Reviewing a minibinder against a DUF1642 domain-containing protein

The binder covers a surface formed by two helices, the turn between them and the loop that follows, on a DUF1642 domain-containing protein from Bacillales.

Target sequence: MSEKVKLPREVAEAIERFRNIGCDNASIIYTFASGEDKNNIDFANYAADNFDTLLQALVNGYEVEQTPEEIIKHLYDNMFSPNQDAYRNGMIDTLNALNIKIKGVND

Starting binder, 86 residues: MLEKIIKVLEEILNKLENGDEEVYGYSKEWVENFIDDVKGADVTKKEFYKISDIVYVLYRKAPGVDIDKMIENLKATIEALKEKAQ

Structure prediction before any mutation:
Amino acid sequence: MSEKVKLPREVAEAIERFRNIGCDNASIIYTFASGEDKNNIDFANYAADNFDTLLQALVNGYEVEQTPEEIIKHLYDNMFSPNQDAYRNGMIDTLNALNIKIKGVND
Amino acid sequence: MLEKIIKVLEEILNKLENGDEEVYGYSKEWVENFIDDVKGADVTKKEFYKISDIVYVLYRKAPGVDIDKMIENLKATIEALKEKAQ
């Protein structure tokens, strides 16, 4: 079973953009090492703080870290316990109180 | 203007197609000014990043780039901008 590292969405998107224009792993690493590309600063900061994780992601593949909304939807859909209705209602009440709408949960 | 940006991109494309090493010779200041011009133009976010990413990769003279694929991406971007400029 593959246990791929999880990357923030903006980091994963940057990797895919660079690969689409013809970059390989060396191109990606080389381009960000100088810190001069201010339009990819989120990627550069991630690489500076999480370099080994980035290397593992580039070599072995990665999964995109879910957004809070995606996490909430997953929890809602997959709660299987005797308390599941109370749990789901609590989630809905919380989202409504925060004025947050998630399709398939409280929208 | 989009016409100015298109002309610059076509010059870059021509250098890539001819293997002209001057494509790697743009100064940091020129690159930053050009990218600021693109940011201020009528381009989509996708178009902006494609232009910015290509130009920075060339500026850095990054190894391991598939130049043919870069050329294909640059051509597609130029065509999209030309349609918008009509």

The target offers nonpolar side chains at F18, I21, C23 and Y30, bordered by R17 and a polar loop from E36 to N40. The binder lays helix 3 across this surface, while its next loop and helix 4 hydrogen-bond around target G22 and S27. All structures and binding changes here are computed, not measured. Each candidate modifies the parent sequence, the best design so far, and its swaps are kept only if it improves on that design.

With I35D, D36E and P63Y, the binder is predicted to underperform the parent sequence. D35 gains a hydrogen bond to target N39, but position 36 loses its salt bridge to target K38. Y63 gives up proline's packing on target Y30 and its main-chain pairing with target S27, suggesting that proline helps shape this loop.

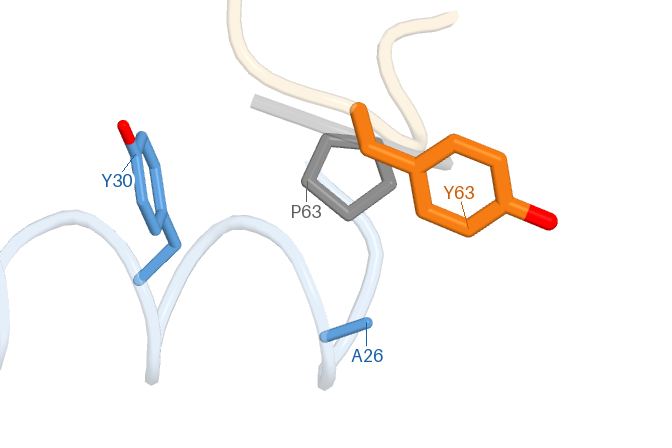
P63Y beside target A26 and Y30, with the old side chain gray, the new one orange and target residues blue. Throughout, dashed lines are the polar contacts of just the one model drawn; the text counts only contacts that most of the models share.

Following D53K, Y56R and D66Y, the binder is expected to bind far more weakly. It cannot be placed reliably, so its new contacts are unknown. D53 pairs with target R17 in the parent, and lysine plausibly turns that attraction into repulsion.

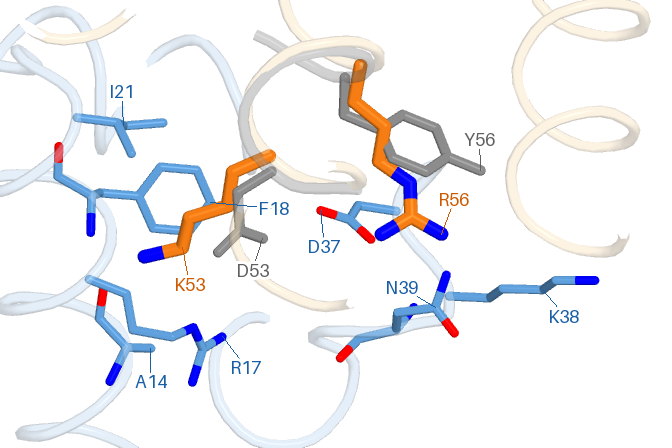
D53K and Y56R laid onto the parent's pose, near target R17, F18 and D37.

The model says V65A, D66K and E83R weaken the interface. A65 and K66 keep their backbone bonds to target S27 and G22, and position 83 remains out of contact. The cost may be indirect, as binder V57 leaves target F18 and binder G64 loses its bond to target S27.

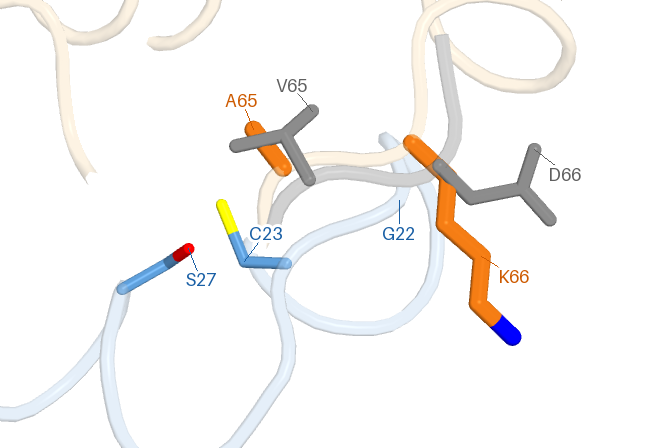
D66K and V65A with target G22, C23 and S27.

The candidate carrying Y56R, R60V and A62M is computed to bind far more weakly than the parent sequence. No dependable bound arrangement emerges. The original residues rest against target D37, S34, Y30 and S27, so the swaps may disturb that entire edge.

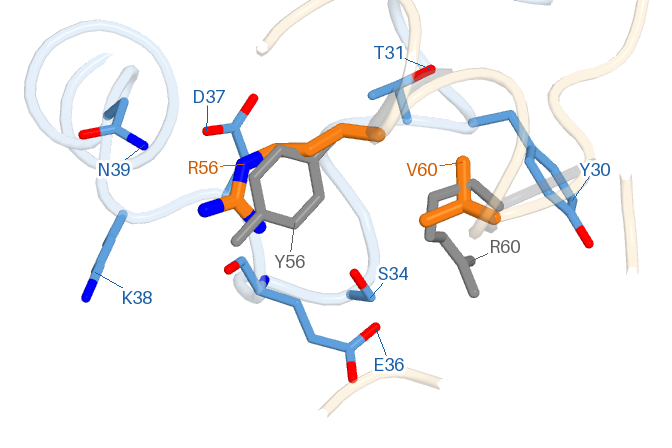
Y56R and R60V overlaid on the parent's pose, near target Y30, S34 and D37.

The likely effect of K28R, D53A and K61R is much weaker predicted binding. The binder's placement is uncertain. Both arginines preserve charge, whereas alanine cannot supply D53's salt bridge to target R17 or hydrogen bond to target N40, making it the leading suspect.

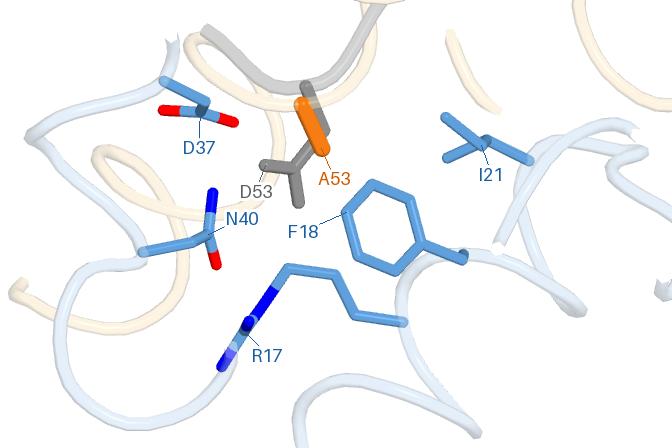
D53A with target R17, F18 and N40.

With I54V, V57A and V65F, the modelled binder falls far short of the parent sequence. It finds no convincing fit. Shortening I54 and V57 probably uncovers target I21, F18 and C23, sacrificing hydrophobic burial, though the bulky phenylalanine could also interfere.

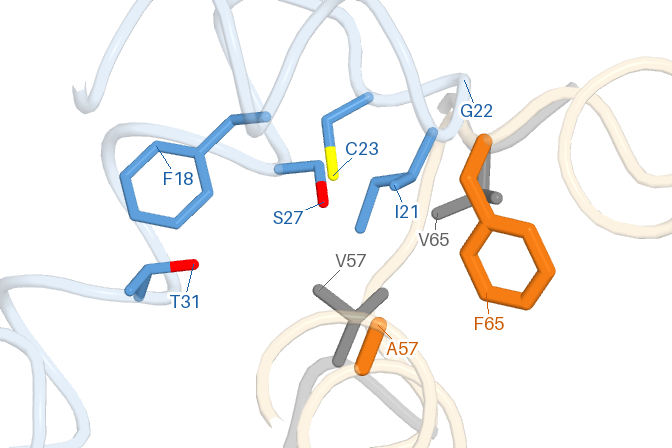
V57A and V65F near target F18, C23 and S27.

Following Y49Q, R60L and M70I, the binder is predicted to bind more strongly. L60 retains arginine's contacts with target Y30 and S34 and adds T31 and E36. Q49 stays against target R17 and hydrogen-bonds to the backbone of target N39, while I70 adds packing to its backbone bond with target I21. Closer packing plausibly helps, though no swap is isolated. All three enter the parent sequence.

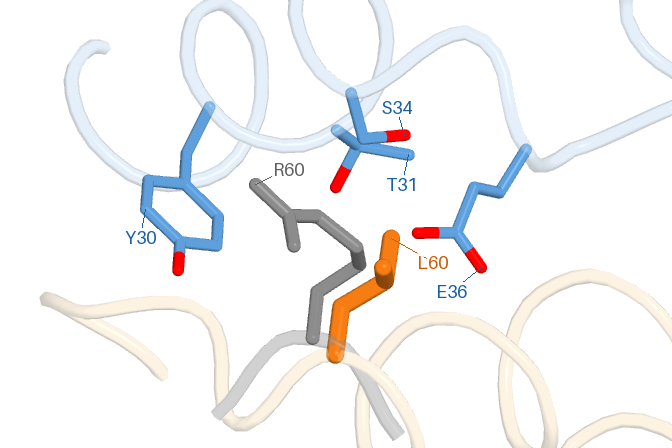
R60L with target Y30, T31, S34 and E36.

The model says S52I, V65S and D66F greatly weaken the interface. Their hydrogen bonds to target N39, S27 and G22 disappear, and the binder moves. I52 now meets target R17, and F66 meets target C23 and S27, but this packing apparently cannot replace the directional bonds.

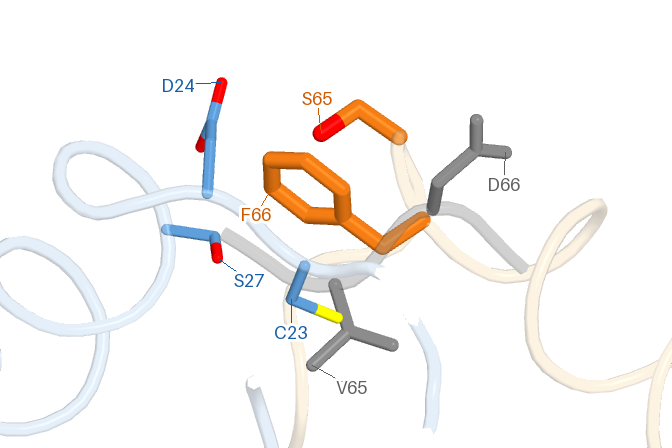
D66F and V65S near target C23, D24 and S27, with the old binder laid onto the new pose.

The candidate with E32V, K39P and I70V is computed to bind about as strongly as the parent sequence, which stays. V32 forfeits a salt bridge to target K38, and position 39 still has no lasting contact. V70 loses packing on target I21 but keeps its backbone bond. These losses seem tolerable, perhaps offset by a new bond from binder N73 to target N20.

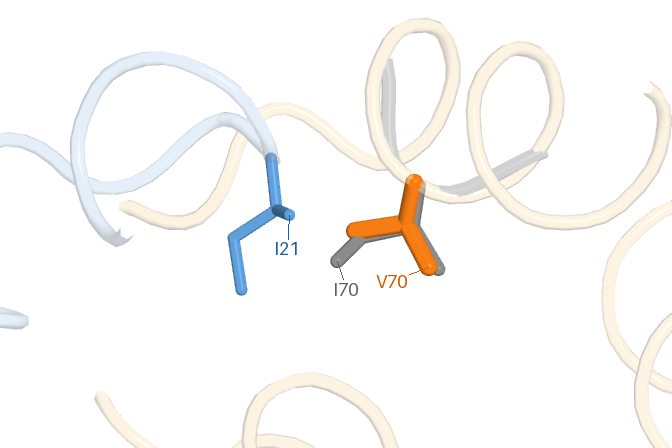
I70V beside target I21.

The expected effect of E32D, Y59T and V65L is little change in binding, so they are not kept. The salt bridge to target K38 and the hydrogen bond to target E36 go. L65 trades a backbone bond to target S27 for packing on target C23, which may compensate along with new contacts from binder K69.

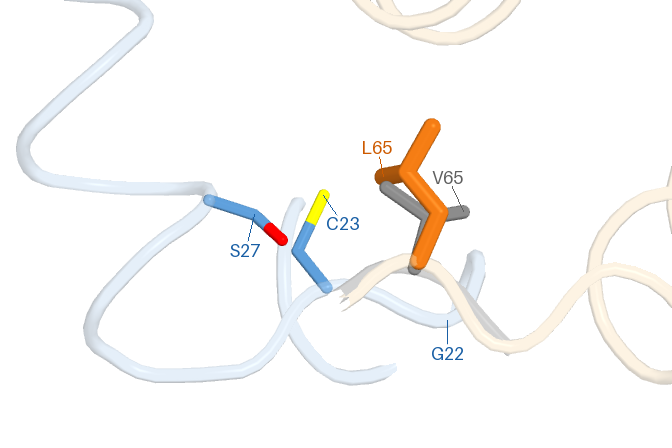
V65L with target G22, C23 and S27.

With E3K, I5T and D66N, the binder is predicted to outperform the parent sequence, and replaces it. Positions 3 and 5, in helix 1, do not engage the target, and N66 keeps aspartate's backbone bond and packing with target G22. The contacts do not explain the gain, although shedding negative charge could suit a site containing several acidic residues.

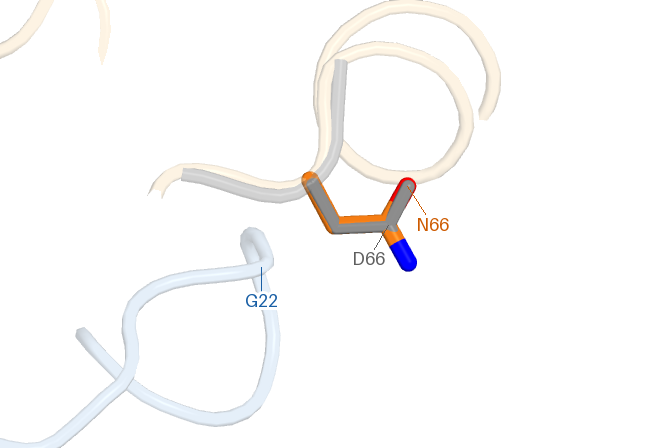
D66N beside target G22.

Following Q49D, S52Y and P63L, modelled binding is far weaker. D49 remains against target R17, and Y52 adds hydrogen bonds to target D37 and K38. L63, however, only grazes the target where proline held A26, S27 and Y30. Binder V57 also leaves target F18, and these losses seem to outweigh the added bonds.

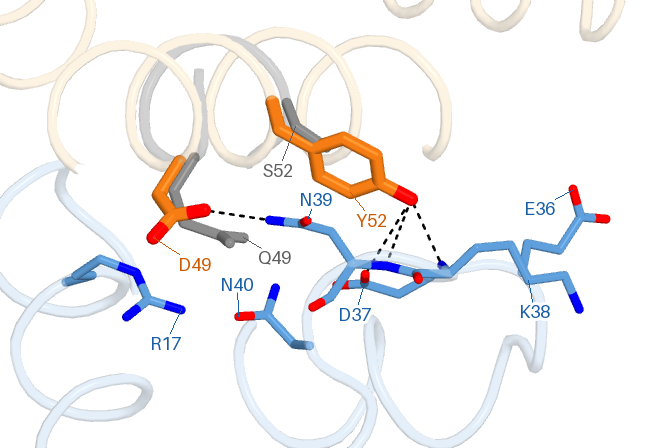
S52Y and Q49D with target R17, D37, K38 and N39.

The model says F48K, K61L and A62G weaken the interface. L61 gains packing on target S27 and Y30, but K48 loses touch with target N39, and G62 with target S27. Glycine may also make the binder's loop too flexible.

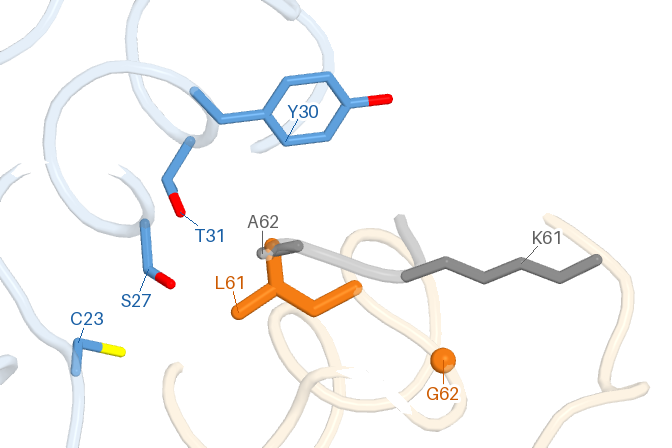
K61L and A62G near target S27 and Y30.

The candidate with K50T, Y56K and G64Y is computed to bind far more weakly than the parent sequence. T50 makes no stable contact, and K56 gains a salt bridge to target D37 while leaving target E36. Y64 leans on target D24 and A26 but loses glycine's main-chain bond to D24, which may require a conformation that glycine adopts more easily.

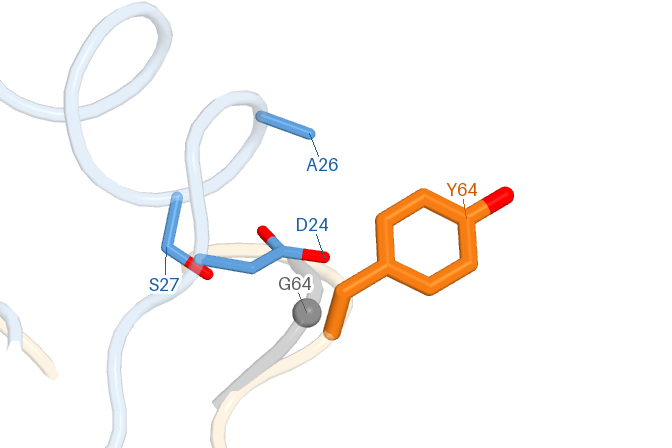
G64Y with target D24, A26 and S27.

The likely effect of Q49R, G64N and V65A is a large drop in predicted binding. A65 keeps its bond to target S27, but R49 brings positive charge beside target R17. N64 hydrogen-bonds to target D24, yet the main-chain pairing is again lost. Repulsion and loop strain are both plausible causes.

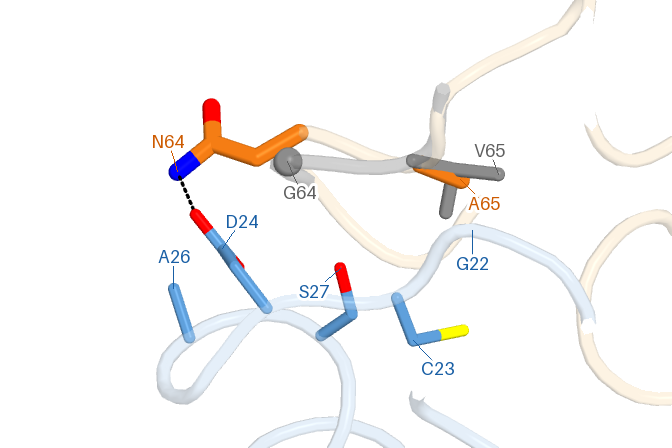
G64N and V65A near target D24 and S27.

With F48L, D53E and N66Q, the binder is expected to underperform the parent sequence by a wide margin. L48 still meets target N39, E53 target R17 and N40, and Q66 target G22. Elsewhere, binder E32, Q49 and L60 lose interactions with the target's polar loop. The longer glutamate might displace helix 3, but the contacts give no clear cause.

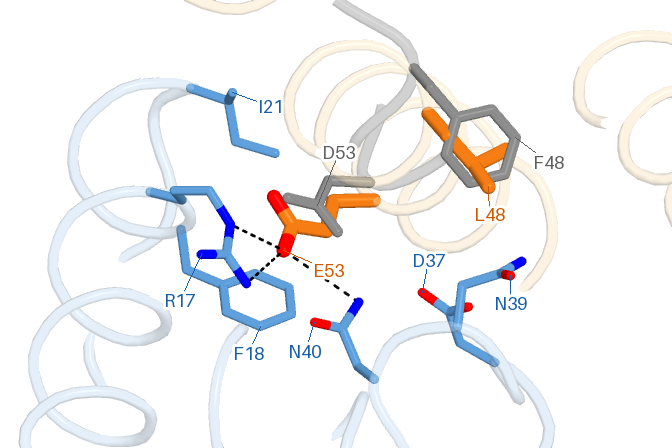
D53E and F48L with target R17, N39 and N40.

Following K39R, Y56Q and L60R, the binder is predicted to bind more weakly. R39 hydrogen-bonds to target N39, and Q56 keeps target D37 but loses E36. R60 replaces leucine's packing on target T31, S34 and E36 largely with hydrogen bonds to the target backbone. This agrees with the earlier gain involving leucine, although other swaps accompany both comparisons.

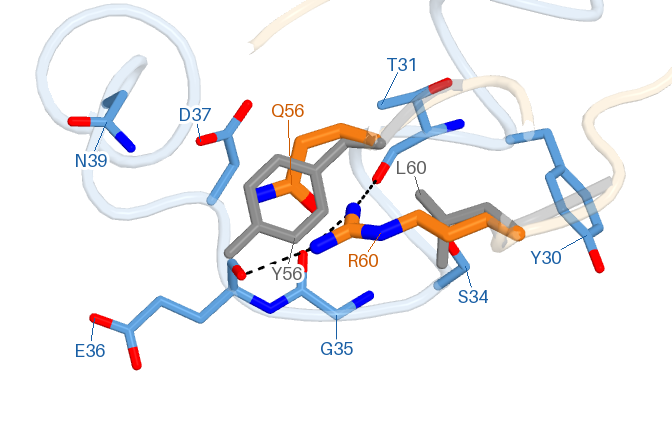
L60R and Y56Q near target T31, G35, E36 and D37.

The model says D53N, A62V and N66E sharply weaken the interface. V62 adds packing on target Y30, while E66 keeps only its backbone bond to target G22. N53 still bonds to target N40 but loses R17 and F18, and binder V57 lifts off target F18 and C23. Aspartate's charge therefore probably matters as well as its shape.

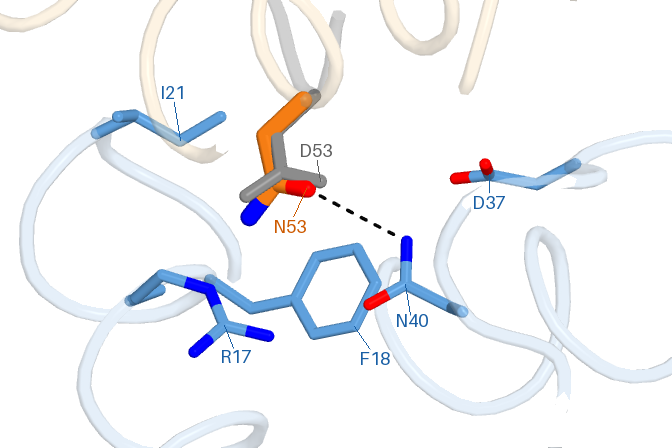
D53N with target R17, F18 and N40.

The candidate with Q49N, L60A and K61H is computed to bind more weakly than the parent sequence. N49 loses the bond to the backbone of target N39, and A60 touches target Y30 in place of T31, S34 and E36. Both side chains may be too short. H61, like lysine, only brushes target Y30.

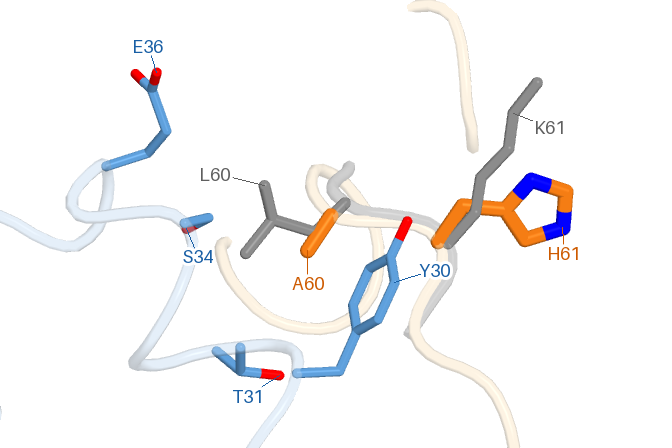
L60A and K61H near target Y30, T31, S34 and E36.

The best design carries Y49Q, R60L and M70I together with E3K, I5T and D66N. It is predicted to bind far better than the start, with a confidently modelled interface.

Final sequence: MLKKTIKVLEEILNKLENGDEEVYGYSKEWVENFIDDVKGADVTKKEFQKISDIVYVLYLKAPGVNIDKIIENLKATIEALKEKAQ

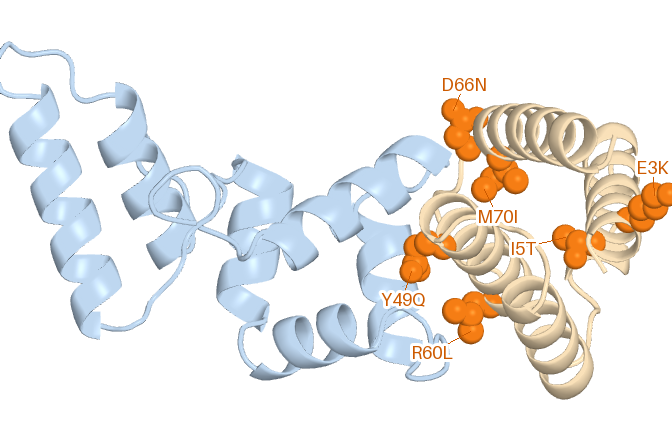
The whole final complex, with the target pale blue, the binder pale orange and side chains that differ from the start as orange spheres.

The predictions favor an interface carried by binder helix 3 and the following loop, though each preference is inferred from grouped swaps. On the helix, they favor aspartate at 53 for target R17 and N40, branched nonpolar residues at 54 and 57 over target I21, F18 and C23, tyrosine at 56 against target E36 and D37, and leucine at 60 against target T31 and S34. Binder F48 and the neutral polar Q49 and S52 suit target N39. Beyond the helix, binder P63, G64 and N66 pair their backbones with target S27, D24 and G22, and a branched residue at 70 suits target I21. Binder positions 32 and 59 appear more forgiving. The predictions argue against replacing binder D53, P63 or G64, placing positive charge near target R17 or at binder position 56, and shrinking the nonpolar side chains of helix 3.